Tuning a minibinder against bacterial patatin

The starting design is a 70-residue minibinder that threads its first strand between strands of its target, a bacterial patatin.

Starting design: SREERFKEIAGPGAKYLNIIVGDSDLTPEEKIAQIALIIADKIKDAIGDEDAEVTVIIPYNGVPYTFIFR

Target: MKGIFSAAVLAAIEEDLGIRIIDHFDLIAGTSTGGLIAVGLGLGLRPREIVEFYLREGSAVFPIGFIATLRHWVRSKYSAKPLEGALKRCFGDKRFGDSTKRLVIPSYNIGEDDVYIFRTPHVERLKRDYKLPAWKVARATSAAPTFFSAFRGIDKTRLIDGGVWANNPSMVALVEASCVLDVPLEHLAILSIGTSDTVSYRKATLDQGGIFAWATGNAAVDVIMRGQSIGAANQATFLLGKDRFERLSPKVAVNEFSLDGIHKADDLIGKAAHYSRVFTPTFERKFGAHQAAPYTPLYT

The binder's first strand, L17 to G22, makes backbone hydrogen bonds along both edges. Its first helix rests near target L181 to H187, its second helix near target I110, R158 and I160, and its third strand beside the target loop around R71. Every structure and outcome here is a computed prediction, and none comes from an experiment. Each mutant is made from, and compared with, the best design so far, called the working design.

1. Problem: Binder Y65, in the third strand, has no lasting contact with the target. What does Y65F do? Solution: Predicted binding is unchanged. F65 finds no steady partner either, so the hydroxyl probably contributes little. The starting design remains the working design.

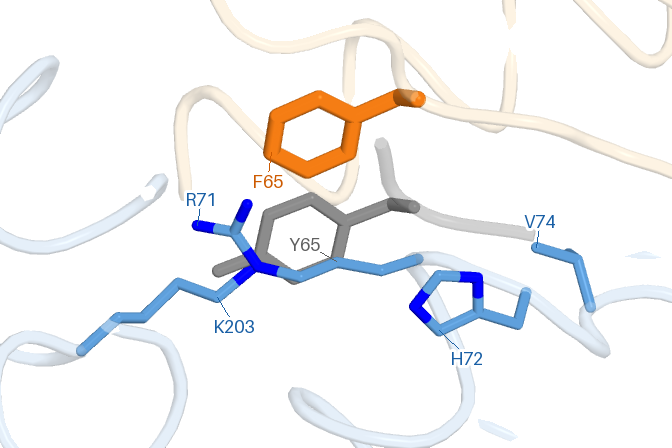
Y65F near target R71, H72 and V74, with the old side chain gray, the new one orange and target residues blue. These views use one predicted model apiece and draw its polar contacts as dashes; the text goes by what most predictions agree on, which may be fewer bonds.

2. Problem: Binder P28, in the second helix, has no regular partner, while loop residue E50 forms a salt bridge with target R152. How do P28I and E50R fare together? Solution: The pair is predicted to be neutral and is not kept. I28 touches target D222, and R50 sits near the like charges of target R152 and R158. Added packing may offset the repulsion, or neither may matter much.

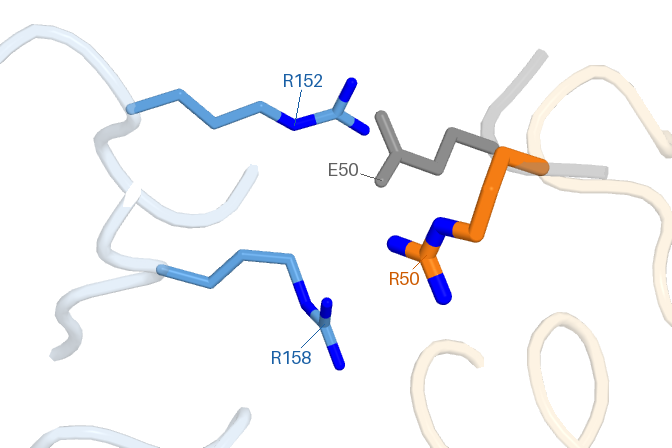
E50R beside target R152 and R158.

3. Problem: Binder K42, in the second helix, pairs with target D113 and hydrogen-bonds to the backbone of target I110, while Y65 lacks a steady contact. What follows from K42I with Y65I? Solution: Predicted binding stays level, and the working design stands. I42 loses both interactions, and I65 only grazes target L70, suggesting that the lysine's bonds are dispensable.

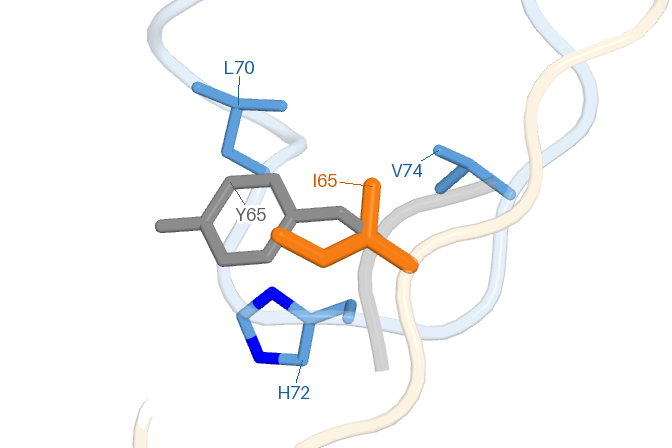
Y65I with target L70, H72 and V74.

4. Problem: In the binder's first strand, L17 lies against target D26 and L188. What is the effect of L17H? Solution: Predicted binding is weaker, so leucine stays. H17 keeps the backbone pairing and even adds contacts with target R102 and V183, although its neighbors Y16 and N18 lose some of theirs. A polar ring probably suits this partly hydrophobic site less well than leucine does.

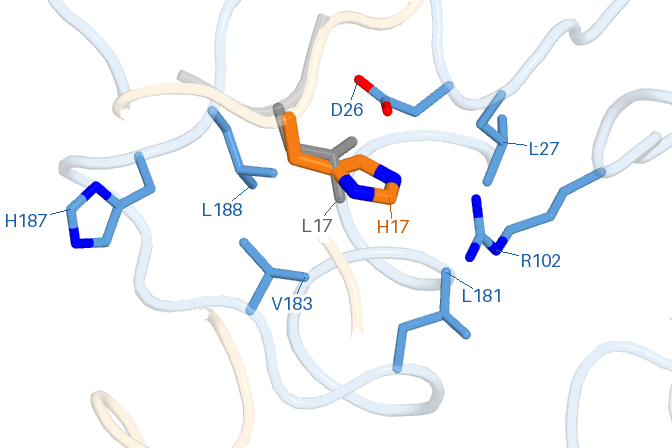
L17H among target D26, R102, V183 and L188.

5. Problem: On the binder's second helix, E30 brushes target A144, and K42 bonds with target I110 and D113. What happens with E30N and K42S? Solution: The mutant is predicted to be neutral and is set aside. N30 meets target P145, while S42 has no steady partner. Again the salt bridge to D113 appears optional.

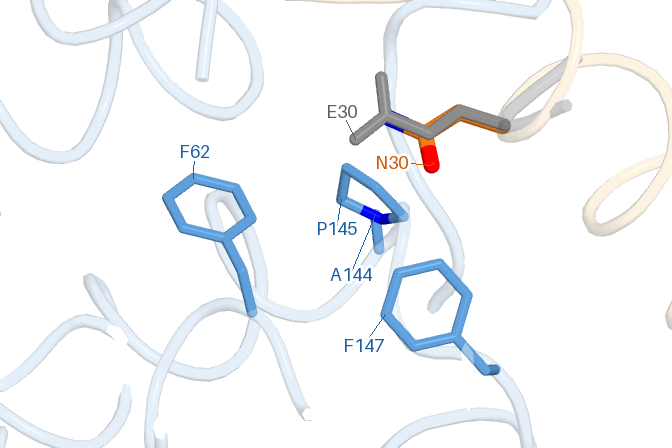
E30N near target A144, P145 and F147.

6. Problem: Binder T66, in the third strand, skims target W73, V74 and R75. How does T66I fare? Solution: Predicted binding is unchanged, and threonine remains. I66 makes only glancing contact with the same target loop, probably too little for its greater hydrophobicity to count.

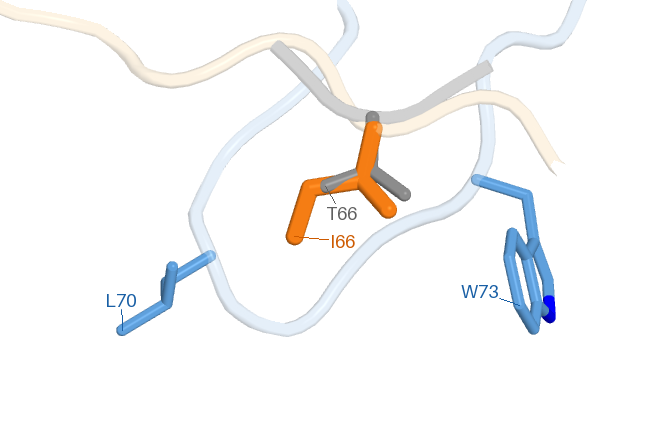
T66I near target L70 and W73, with the old binder laid onto the new pose.

7. Problem: Binder loop residue A14 lightly touches target H290, and A33 in the second helix has no stable contact. What do A14K and A33E do? Solution: Together they are predicted to be neutral, and neither is adopted. K14 hydrogen-bonds to the backbone of target Q291, while E33 forms a salt bridge with target R75 and a hydrogen bond with target T146. These bonds may only repay the cost of drawing charged groups out of water.

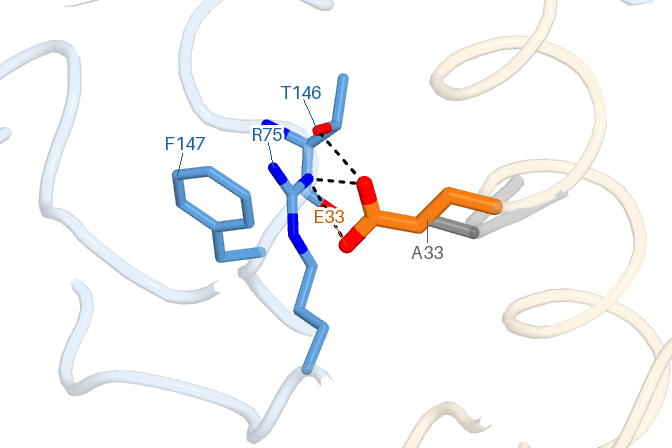
A33E with target R75, T146 and F147.

8. Problem: Binder F67, in the third strand, has no persistent contact with patatin. What comes of F67S? Solution: Predicted binding is about the same, so the working design keeps F67. The serine just reaches target V74, and the aromatic ring seems to supply little to this interface.

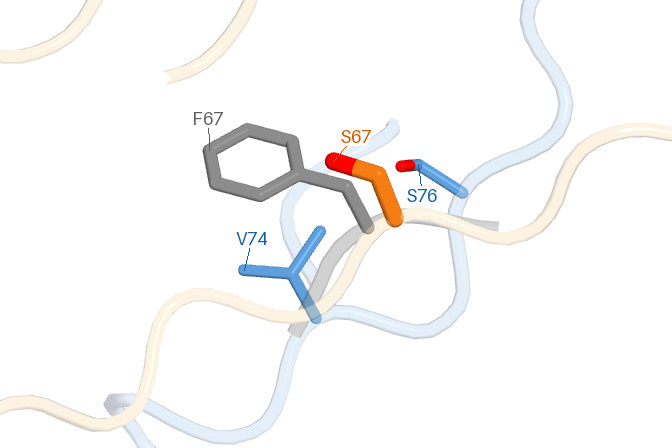
F67S beside target V74 and S76.

9. Problem: From the binder's second helix, I38 leans on target I160. What does I38M do? Solution: The mutation is predicted to be neutral and is left behind. The longer methionine touches target Y108 and I110 as well as I160, but the cost of ordering a flexible side chain may cancel the extra contact.

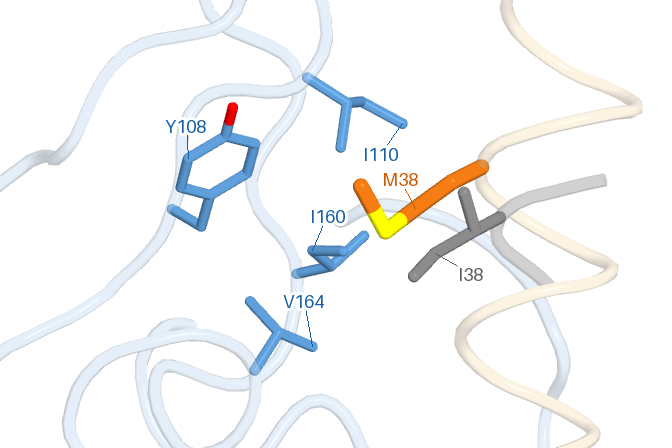
I38M among target Y108, I110, I160 and V164.

10. Problem: Binder N18, in the first strand, hydrogen-bonds to the backbones of target H24 and F287 and touches target F25 and H290. D41, in the second helix, contacts target I110 and pairs with target R158. How do N18H and D41E fare? Solution: Predicted binding is improved, and this mutant becomes the working design. H18 keeps the bond to H24 and nestles among F25, F287 and H290. E41 forms salt bridges with both R152 and R158 of the target. A ring in aromatic surroundings and an acid with longer reach are both plausible gains, but their effects cannot be separated here.

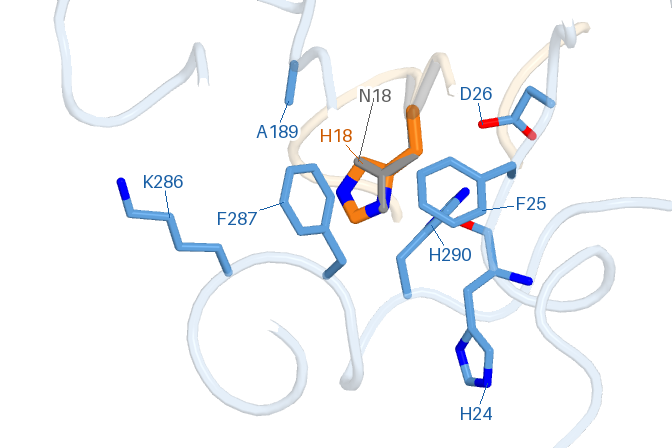
N18H among target H24, F25, F287 and H290.

11. Problem: In the working design, K31 of the second helix rests against target M225. What is the effect of K31F? Solution: It is predicted to be beneficial and joins the working design. F31 covers target V221, I224 and M225, a hydrophobic helical patch that likely suits an aromatic ring better than a charged lysine. Contacts also shift in the nearby binder loop, where D25 now hydrogen-bonds to target T33.

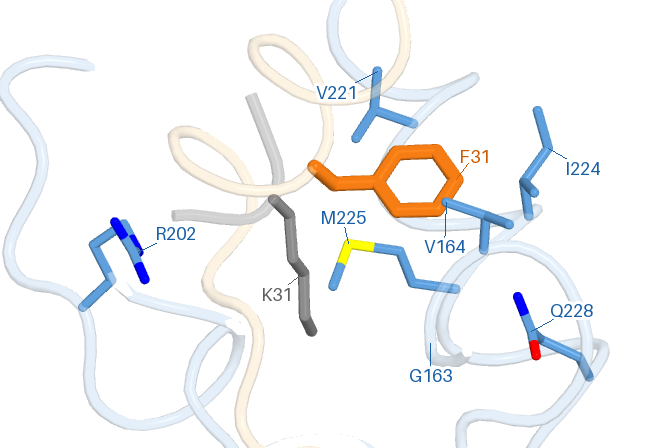
K31F beside target V221, I224 and M225.

12. Problem: Binder H18 sits among target F25, F287 and H290 and bonds to the backbone of target H24. What happens with H18Y? Solution: Predicted binding is unchanged, and histidine stays. Y18 gives up that hydrogen bond, keeps the aromatic neighbors and adds target A189. The site appears to accept either ring.

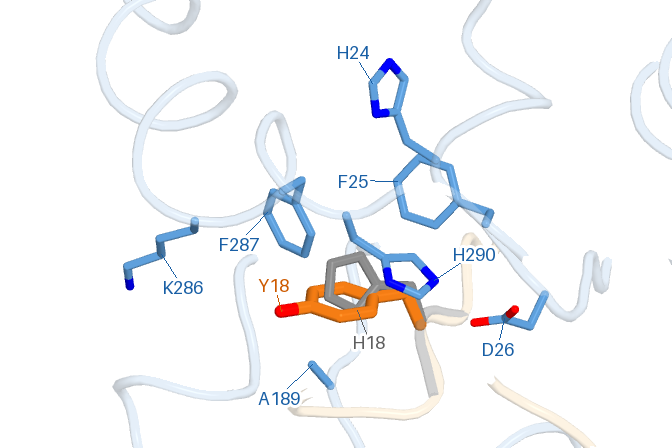
H18Y with target H24, F25, A189, F287 and H290.

13. Problem: Binder L37, in the second helix, contacts target S149 and I160. What follows from L37V? Solution: The predicted effect is neutral, so leucine is retained. V37 still touches S149 and exchanges I160 for target A150, apparently an even trade.

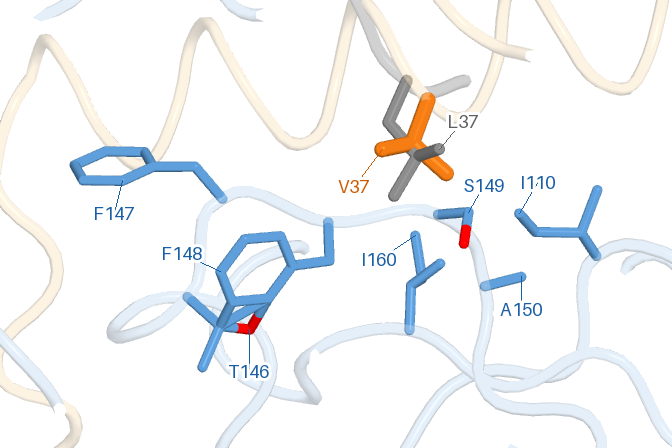
L37V near target S149, A150 and I160.

14. Problem: Binder E3, in the first helix, hydrogen-bonds to target H187. S24, in the loop after the first strand, makes backbone hydrogen bonds with target T31 and N167. What do E3Y and S24N do? Solution: The pair is predicted to be deleterious and is dropped. Y3 touches H187 without the hydrogen bond. N24 gains hydrogen bonds to target S32 and N167 but loses the backbone bond to T31, and binder L26 parts from target D161 and G163. The larger asparagine may displace the loop, though either mutation could be responsible.

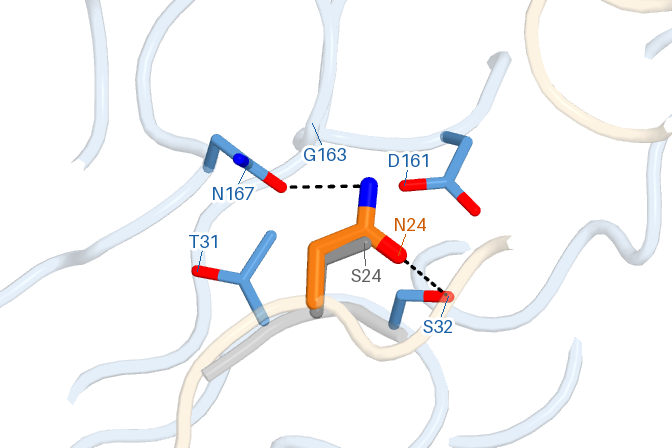
S24N among target T31, S32, G163 and N167.

15. Problem: Binder F6, in the first helix, lies on target V183 and H187, and F69, in the third strand, meets target F148. How do F6L and F69L fare? Solution: Predicted binding holds steady, and the working design stays as it is. L6 keeps the same partners, so a smaller hydrophobic side chain seems sufficient there. L69 touches target S76 instead, suggesting that the contact with F148 is not essential.

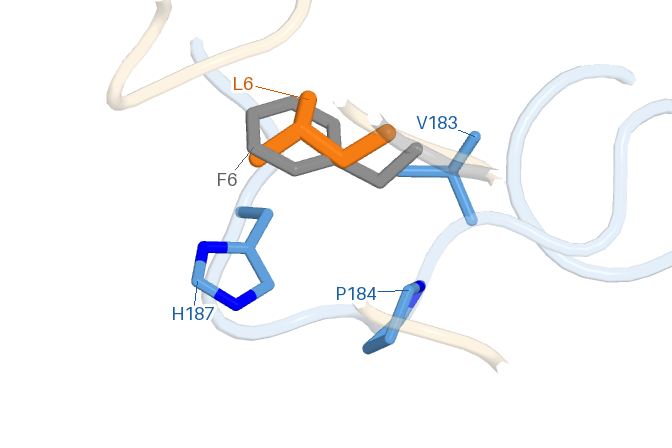
F6L beside target V183, P184 and H187.

16. Problem: Midway along the binder's first strand, I19 sits against target L27 and I190. What comes of I19S? Solution: Predicted binding is greatly reduced, and isoleucine stays. S19 keeps its backbone bonds to target A189 and L191 but no longer reaches I190, and binder D23 and S24 lose backbone bonds to target G34 and T31. A small polar side chain probably leaves a hydrophobic space unfilled, loosening the loop beyond it.

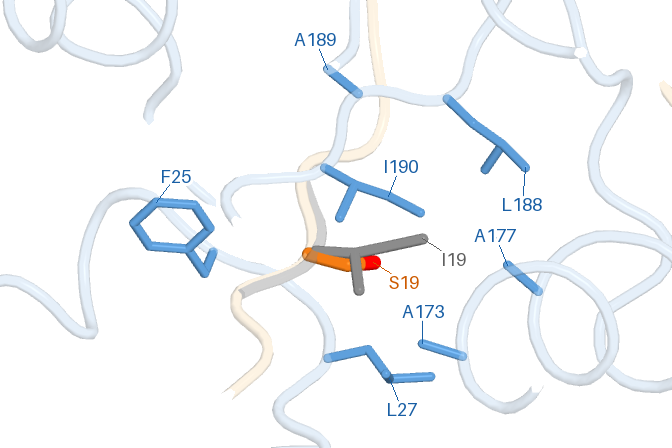
I19S among target L27, A173, A177 and I190.

The best design overall carries N18H, K31F and D41E. Its predicted binding is far stronger than that of the starting design, and its interface is modelled with confidence.

Final design: SREERFKEIAGPGAKYLHIIVGDSDLTPEEFIAQIALIIAEKIKDAIGDEDAEVTVIIPYNGVPYTFIFR

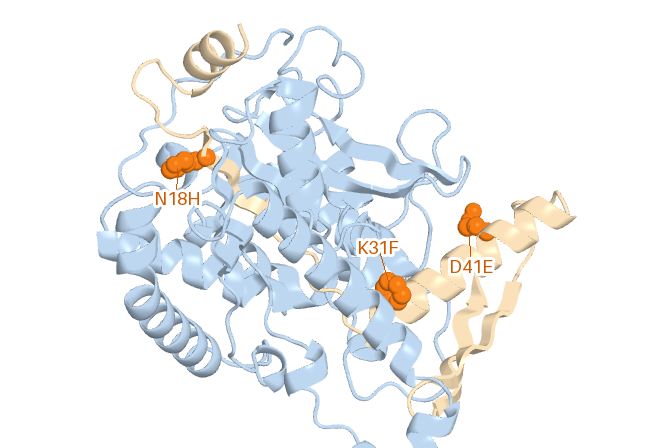
The whole final complex, with the target pale blue, the binder pale orange and the side chains that differ from the start as orange spheres.

The predictions favor a binder whose strand at positions 17 to 22 pairs with patatin along both edges and carries hydrophobic side chains at 17 and 19. Backbone pairing alone seems insufficient, since it survives at both positions when polar replacements weaken predicted binding. The predictions also favor a hydrophobic ring at binder position 31, facing target V221, I224 and M225. Histidine at 18 and glutamate at 41 are favored as a pair, one among the target's aromatic residues and the other reaching its R152 and R158, and tyrosine serves about equally at 18.

Binder positions 6, 37 and 38 tolerate the other hydrophobic side chains tried, while the mutants altering position 42 or the third strand leave predicted binding much the same. The changes to avoid are histidine at 17, the combination of E3Y and S24N and, above all, a small polar residue such as serine at 19.